The target is a tail fiber protein: MKQALLTSYVKATGKRGSRIKVTGGINSAMYPFDSAISVEENHAVAAGHYVYEMNKMRGGDGRVWTITDGGSTPDTNGYAFIITLGTV

The starting binder is a nanobody, numbered sequentially along its chain: QVQLQESGGGLVQAGGSLRLSCAASGRNLKFFLLGWYRQAPGKERELVATISHFGSTDYADSVRGRFTIARDNAKNTVYLQMNSLNPEDTAVYYCNAYNLYGASGGPLEYWGQGTQVTVSS

A model of the two together, with the target as the first chain:
């Protein structure tokens, strides 16, 4: 089983530093942007953290979501990641 | 491969403190979510604390305000400072590293062997 996650950069405001927004099916989450690592790395680890939260909510059928592919979106505003449910 | 080695466990009286350490070898933990879990006799393993690659922390309600997780990426080490210990904190404590960077390959998670913490009344 496969799904897509979309990530996008969210610029800093007066109250909050810049962030990466990760959007799954009906939910999204925000993760701090770390200027010490690359833009691609920021998006990838934010998606990874979102997948960690997905797996934390799963029951014990032995399957977990993993990121199996990805690339920048055509408008270059973010990334798309393919997540696959399977045994590891 | 990553190997995780816990240390700092032991016997302590109620109200006391311990500091657990977990040193990693094999790979840099830069893109790992690091955590401490515990398992008391007859109970399921439970999450105690996590710290993300950018330093954001989360704690189980039972330990919030008493325990502090910290990471030192230069030493490839995660720590758990445990203060105001009570007998209900008695458990085997496990270090966990969760790979946030899916493109790197390798296992999704790594676990340490555990270190015993015993809090006497």
């Amino acid at each position: 089983m496969k799904q897509a996650l979309l990530t996008s950069y969210v610029k800093a405001t007066g109250k909050r530093g810049s962030r990466i927004k990760v959007t799954g099916g009906i939910n999204s989450a925000m993760y701090p942007f770390d200027s010490a690592i690359s833009v691609e790395e920021n998006h990838a680890v934010a998606a990874g953290h979102y997948v960690y939260e997905m797996n934390k909510m799963r029951g014990g059928d032995g399957r977990v979501w993993t990121i199996t592919d990805g690339g920048s979106t055509p408008d270059t505003n973010g990334y798309a990641f393919i997540i696959t449910l399977g045994t590891v | 491969q990553v190997q995780l080695q816990e240390s700092g466990g032991g016997l302590v009286q109620a109200g006391g403190s311990l500091r657990l350490s977990c040193a990693a070898s094999g790979r840099n933990l830069k893109f790992f979510l690091l955590g401490w879990y515990r398992q008391a006799p007859g109970k399921e393993r439970e999450l105690v604390a996590t710290i993300s690659h950018f330093g954001s922390t989360d704690y189980a309600d039972s330990v919030r305000g008493r325990f502090t997780i910290a990471r030192d990426n230069a030493k490839n080490t995660v720590y758990l400072q445990m203060n105001s210990l009570n007998p209900e904190d008695t458990a085997v404590y496990y270090c966990n590293a969760y790979n946030l960077y899916g493109a790197s390959g390798g296992p999704l998670e790594y676990w340490g062997q555990g270190t015993q913490v015993t809090v006497s009344s």

Every structure and binding effect described here is computed rather than measured.

## Round 1: Leu100

Q: The binder's Leu100, in CDR3, rests against the target's helical residues Val45, Gly48 and His49. What happens if we change leucine 100 to alanine?

A: The substitution is predicted to destabilize the complex greatly, and no reliable binding arrangement emerges. Alanine is probably too short to cover this patch. Leucine stays.

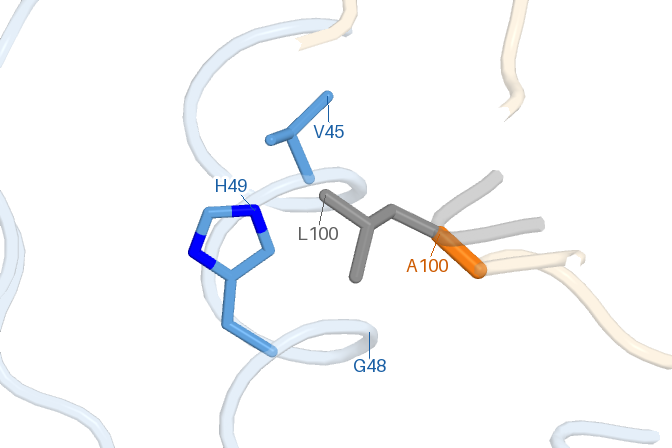
Leucine 100 (gray) to alanine (orange), with target Val45, Gly48 and His49 in blue. Only one of the repeated predictions is pictured each time, with dashes for its possible hydrogen bonds; a bond that most other predictions lack is treated as absent in the text.

## Round 2: His53

Q: In CDR2, the binder's His53 touches target Val45. What about histidine 53 to arginine?

A: This is predicted to diminish binding sharply. The binder cannot be placed with confidence, perhaps because a long, charged side chain fits poorly beside a nonpolar valine. We keep histidine.

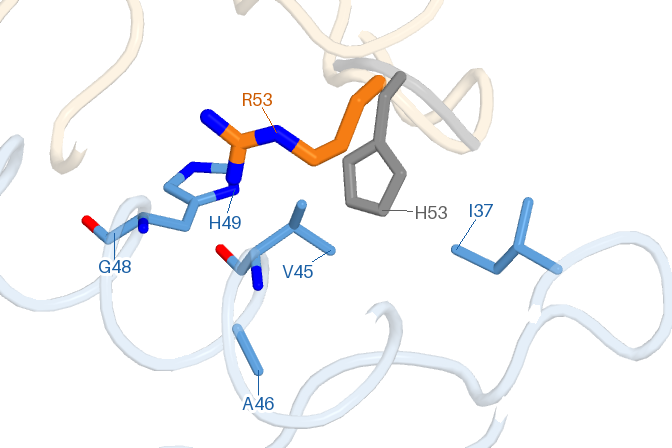
Histidine 53 to arginine, overlaid on the earlier pose near target Val45 and His49.

## Round 3: Phe54

Q: Next door, the binder's Phe54 lies against target Tyr31 and Pro32. What does phenylalanine 54 to tyrosine do?

A: It is predicted to stabilize the complex. Tyrosine keeps both contacts and adds target His49, probably because its hydroxyl extends the ring's reach. This becomes the best design so far.

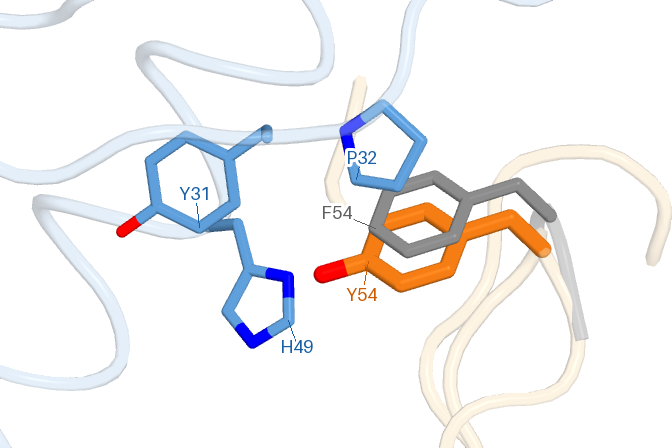
Phenylalanine 54 to tyrosine, beside target Tyr31, Pro32 and His49.

## Round 4: Gly102

Q: The binder's Gly102, in CDR3, has no lasting contact with the target. How does glycine 102 to leucine fare?

A: It is predicted to boost binding. Leucine reaches Thr66 on a target strand, likely burying surface that glycine leaves open. Leu102 is carried forward with Tyr54.

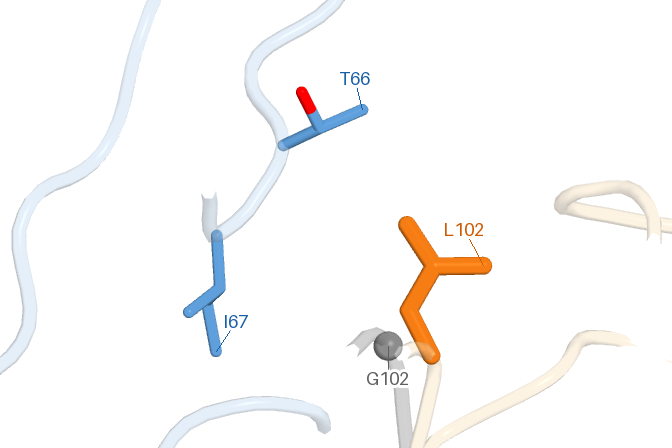
Glycine 102 to leucine, near target Thr66 and Ile67.

## Round 5: Tyr98

Q: In CDR3, the binder's Tyr98 leans on target Tyr52 and hydrogen-bonds to target Asn55. What follows from tyrosine 98 to histidine?

A: The change is predicted to destabilize the complex severely. Histidine still meets Tyr52, but the hydrogen bond disappears and binder Leu102 leaves target Thr66. A smaller, more polar ring may pack less well here. Tyrosine remains.

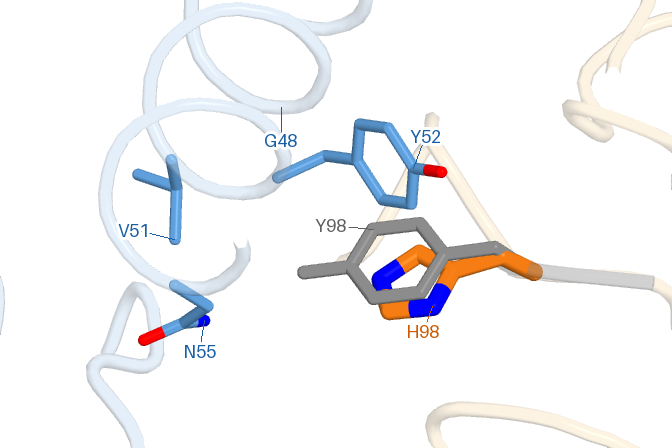
Tyrosine 98 to histidine, with target Tyr52 and Asn55.

## Round 6: Tyr98

Q: Starting from the same contacts with target Tyr52 and Asn55, what about tyrosine 98 to leucine?

A: Leucine is predicted to diminish binding greatly and gives no dependable model of the complex, so it is dropped. Being nonpolar seems insufficient here; a flat ring may matter.

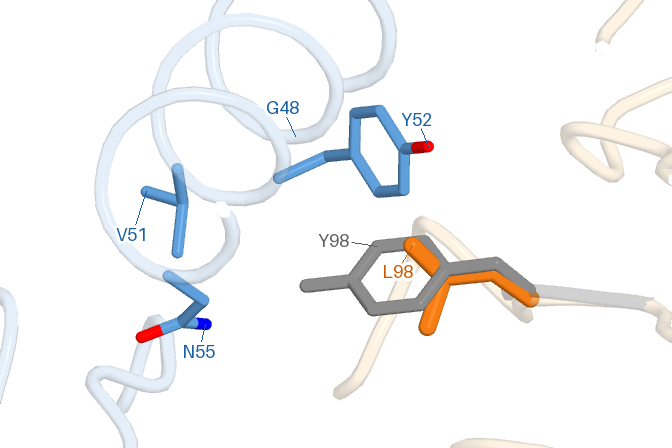
Tyrosine 98 to leucine, superimposed on the earlier pose by target Tyr52 and Asn55.

## Round 7: Leu33

Q: The binder's Leu33, in CDR1, sits against target His49 and Tyr52. What comes of leucine 33 to glutamate?

A: It is predicted to destabilize the complex strongly. Glutamate keeps both neighbors and even hydrogen-bonds to His49. Other contacts form too, while binder Tyr101 loses target Val45. The cost of partly burying a charge plausibly outweighs the gains, and glutamate is set aside.

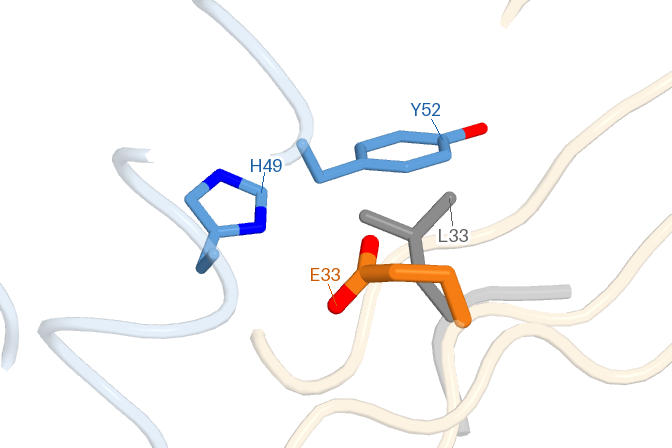
Leucine 33 to glutamate, next to target His49 and Tyr52.

## Round 8: Tyr98

Q: Recall that binder Tyr98 touches target Tyr52 and hydrogen-bonds to target Asn55. What do you expect from tyrosine 98 to phenylalanine?

A: Predicted binding is about unchanged, so tyrosine stays. The ring holds Tyr52 without the hydrogen bond. Binder Leu102 shifts from target Thr66 to Ile67, while binder Leu100 and Ala103 gain target Gly48 and Phe81, respectively. The six-membered ring appears more important than its hydroxyl.

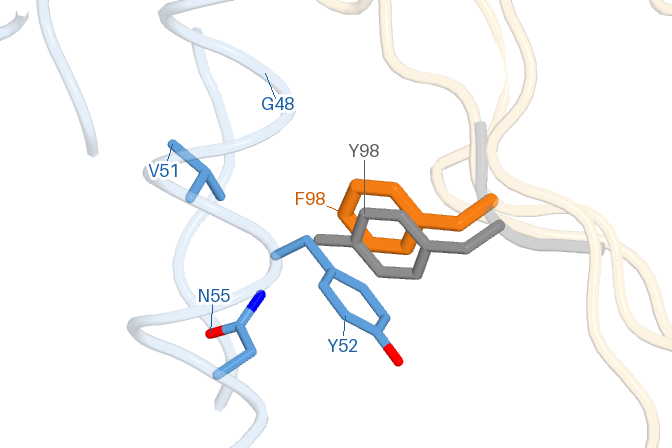
Tyrosine 98 to phenylalanine, alongside target Tyr52 and Asn55.

## Round 9: Leu100

Q: In the best design so far, Leu100 covers target Val45 and His49. How about leucine 100 to aspartate?

A: Aspartate is predicted to diminish binding steeply, leaving the binder's placement uncertain. Together with alanine, it suggests that this patch needs nonpolar bulk. Leucine is retained.

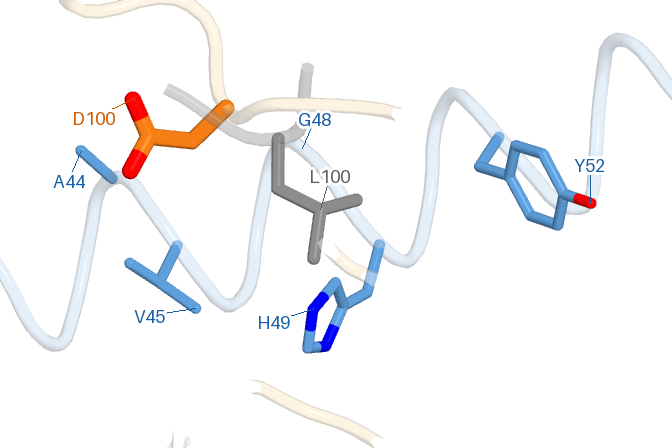
Leucine 100 to aspartate, near target Val45, Gly48 and His49.

## Round 10: Tyr98

Q: With binder Tyr98 still engaging target Tyr52 and Asn55, what does tyrosine 98 to lysine do?

A: It is predicted to destabilize the complex greatly, and no convincing bound structure results. A flexible, charged chain presumably cannot replace the aromatic face. We keep tyrosine.

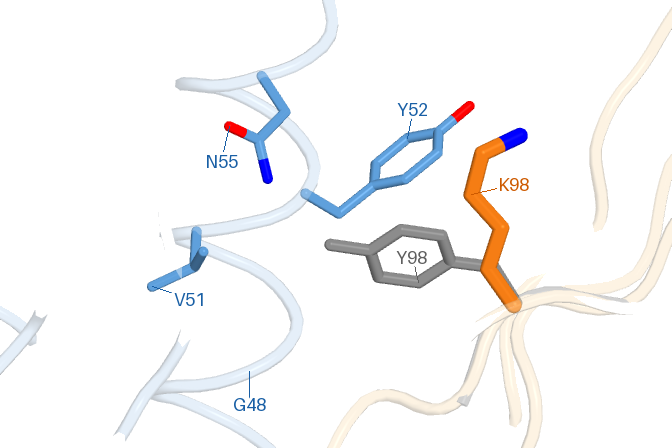
Tyrosine 98 to lysine, placed on the earlier pose beside target Tyr52 and Asn55.

## Round 11: Leu33

Q: Binder Leu33 contacts target His49 and Tyr52. What happens with leucine 33 to valine?

A: Valine is predicted to boost binding. It touches only Tyr52, but binder Leu100 gains target Gly48 and binder Leu108 reaches target Thr66. Its compact shape, branched near the backbone, may let CDR3 settle better. Val33 joins the best design so far.

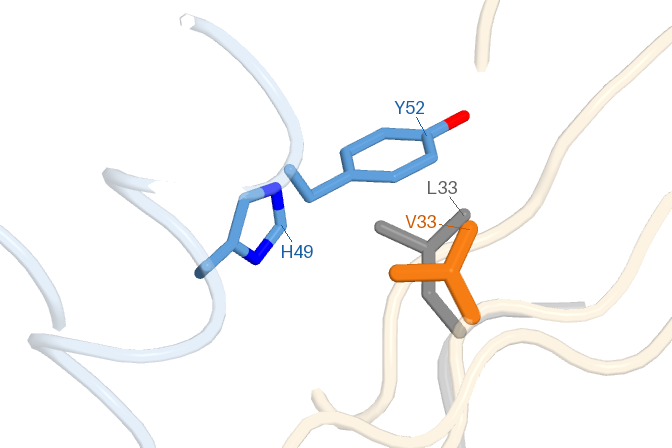
Leucine 33 to valine, with target His49 and Tyr52.

## Round 12: Phe31

Q: The binder's Phe31, in CDR1, spans target Ile37, Glu41 and Val45. What about phenylalanine 31 to isoleucine?

A: This is predicted to diminish binding sharply. Isoleucine reaches only Val45. Despite new contacts elsewhere, binder Tyr98 loses its hydrogen bond to target Asn55, and binder Tyr101 slips off Val45. The broad ring seems needed to bridge this patch, and it stays.

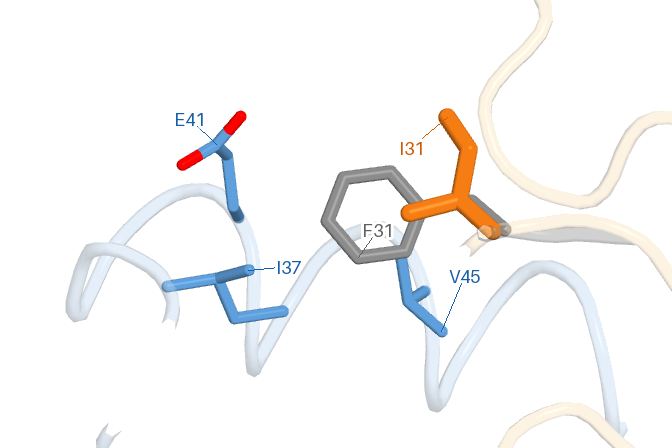
Phenylalanine 31 to isoleucine, beside target Ile37, Glu41 and Val45.

## Round 13: Leu102

Q: Binder Leu102 rests on target Thr66. With Val33 now present, what does leucine 102 to glycine do?

A: The reversal is predicted to destabilize the complex. Glycine only grazes target Ile67, and contacts rearrange elsewhere, including loss of the salt bridge from binder Asp58 to target Lys56. Leucine may help steady the whole interface, and it is kept.

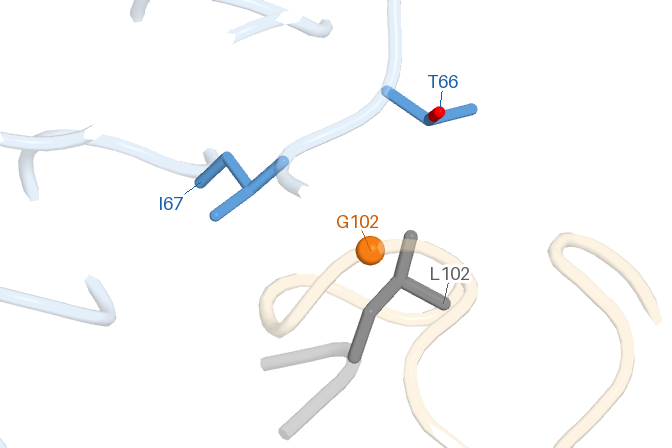
Leucine 102 to glycine, by target Thr66 and Ile67.

## Round 14: Asp58

Q: The binder's Asp58, in CDR2, forms that salt bridge with target Lys56. What follows from aspartate 58 to lysine?

A: The predicted stability of the complex is much the same. Lysine pairs with target Glu53 while sitting near the like charge of Lys56, so the new attraction may offset the cost. Aspartate remains.

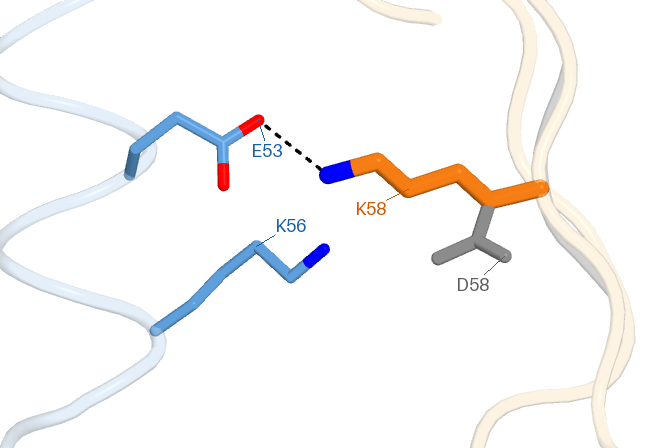
Aspartate 58 to lysine, with target Glu53 and Lys56.

## Round 15: Tyr54

Q: Binder Tyr54 meets target Tyr31, Pro32 and His49. How does tyrosine 54 to phenylalanine fare in the present design?

A: Removing the hydroxyl is predicted to diminish binding greatly. Only the His49 contact disappears, which suggests that this extra reach matters. Tyrosine keeps its place.

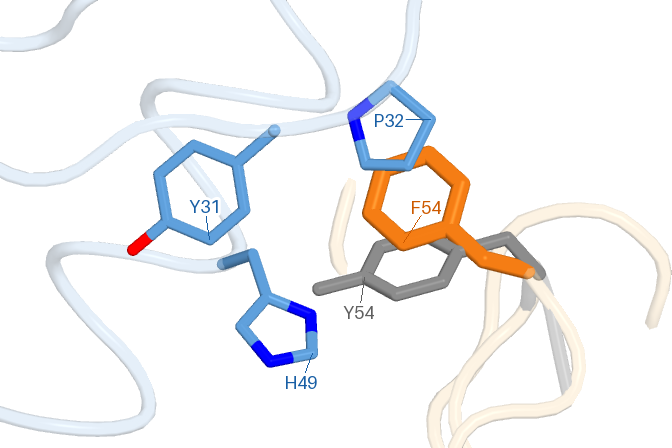
Tyrosine 54 to phenylalanine, near target Tyr31, Pro32 and His49.

## Round 16: Tyr101

Q: In CDR3, the binder's Tyr101 lies along target Glu41, Ala44 and Val45. What would you guess for tyrosine 101 to arginine?

A: It is predicted to destabilize the complex severely. Arginine forms a salt bridge with Glu41 but gives up Ala44 and Val45, and binder Phe31 and Leu100 also lose some contact. The charge pair apparently cannot repay the lost packing, so tyrosine stays.

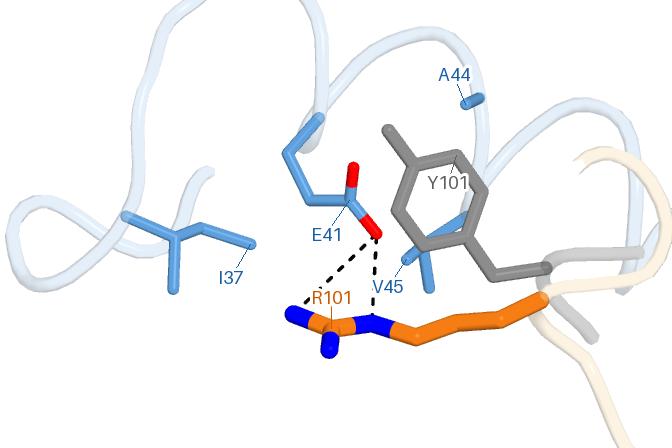
Tyrosine 101 to arginine, alongside target Glu41, Ala44 and Val45.

## Round 17: Tyr54

Q: Given binder Tyr54's contacts with target Tyr31, Pro32 and His49, what about tyrosine 54 to glutamate?

A: Glutamate is predicted to diminish binding and is not kept. It holds only Pro32, probably for lack of a ring. The contacts do not explain why it costs less than phenylalanine.

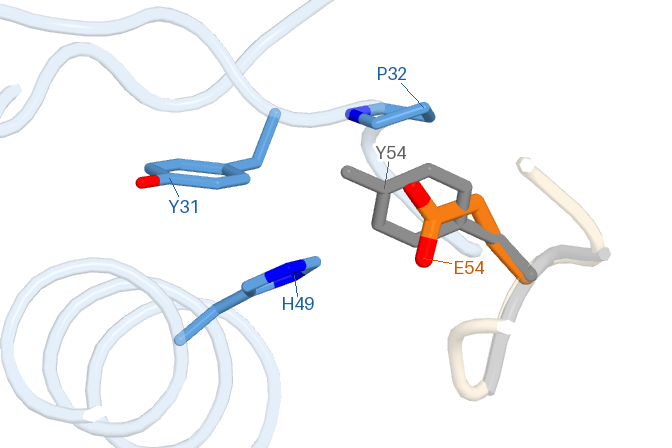
Tyrosine 54 to glutamate, with target Tyr31, Pro32 and His49.

## Round 18: Val33

Q: Binder Val33 touches target Tyr52. What does valine 33 to isoleucine do?

A: It is predicted to leave binding about where it is, so valine stays. Isoleucine touches both target His49 and Tyr52, as leucine does. Valine's advantage over leucine may therefore come from branching near the backbone, which isoleucine shares, rather than from releasing His49.

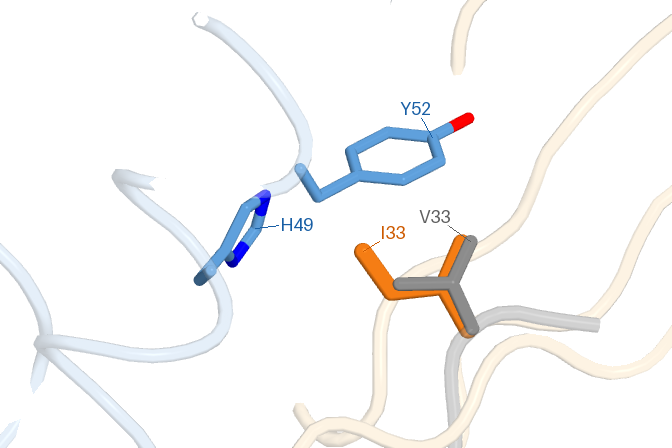
Valine 33 to isoleucine, beside target His49 and Tyr52.

## Round 19: Ser52

Q: The binder's Ser52, in CDR2, just brushes target His49. What comes of serine 52 to tyrosine?

A: The substitution is predicted to destabilize the complex strongly. The new ring meets the target's His49 and Tyr52, but binder Tyr54 loses target Tyr31 and binder Leu108 loses target Thr66. The added bulk probably displaces the binder. Serine remains.

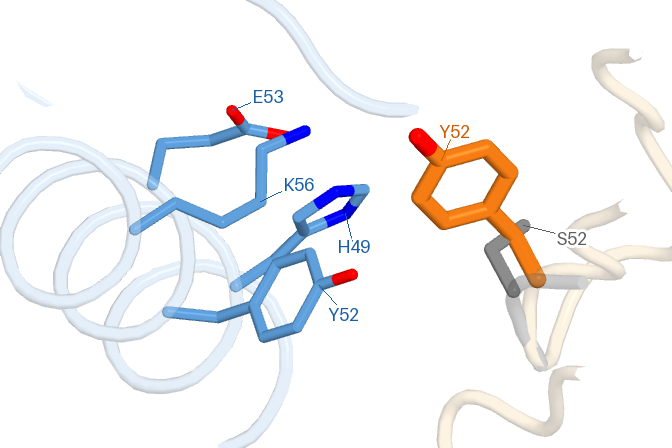
Binder serine 52 to tyrosine, near target His49, Tyr52, Glu53 and Lys56.

## What this target wants

The best design overall is: QVQLQESGGGLVQAGGSLRLSCAASGRNLKFFVLGWYRQAPGKERELVATISHYGSTDYADSVRGRFTIARDNAKNTVYLQMNSLNPEDTAVYYCNAYNLYLASGGPLEYWGQGTQVTVSS

It combines leucine 33 to valine, phenylalanine 54 to tyrosine and glycine 102 to leucine. Together they are predicted to boost binding greatly over the start, with a confidently modelled interface.

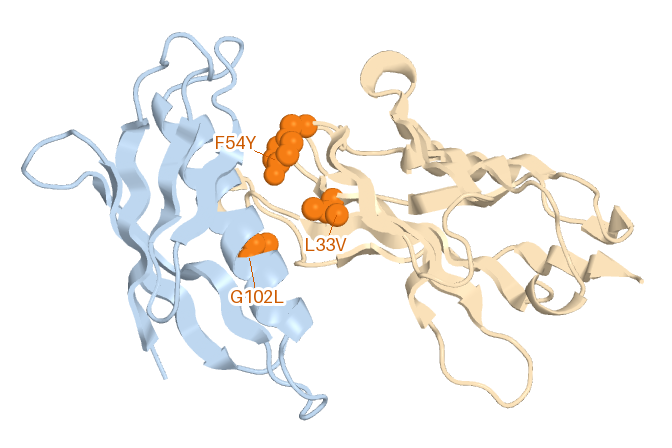
The whole final complex, with the target pale blue, the binder pale orange and side chains that differ from the start as orange spheres.

The predictions favor broad, largely nonpolar coverage of the target's helical face from Glu41 to Asn55. On the binder, that means aromatic rings at 31 and 101, leucine at 100, and tyrosine or phenylalanine at 98 against target Tyr52. Around this core, they favor valine or isoleucine at 33, tyrosine at 54 to span target Tyr31, Pro32 and His49, and leucine at 102 to reach target Thr66. Binder position 58 accepts either aspartate or lysine.

The predictions disfavor shrinking the core side chains, putting a bulky ring at binder position 52, and introducing the charges tried at 33, 53, 54, 98, 100 and 101. A new hydrogen bond or salt bridge appears to be a poor trade here when it replaces well-fitted nonpolar packing.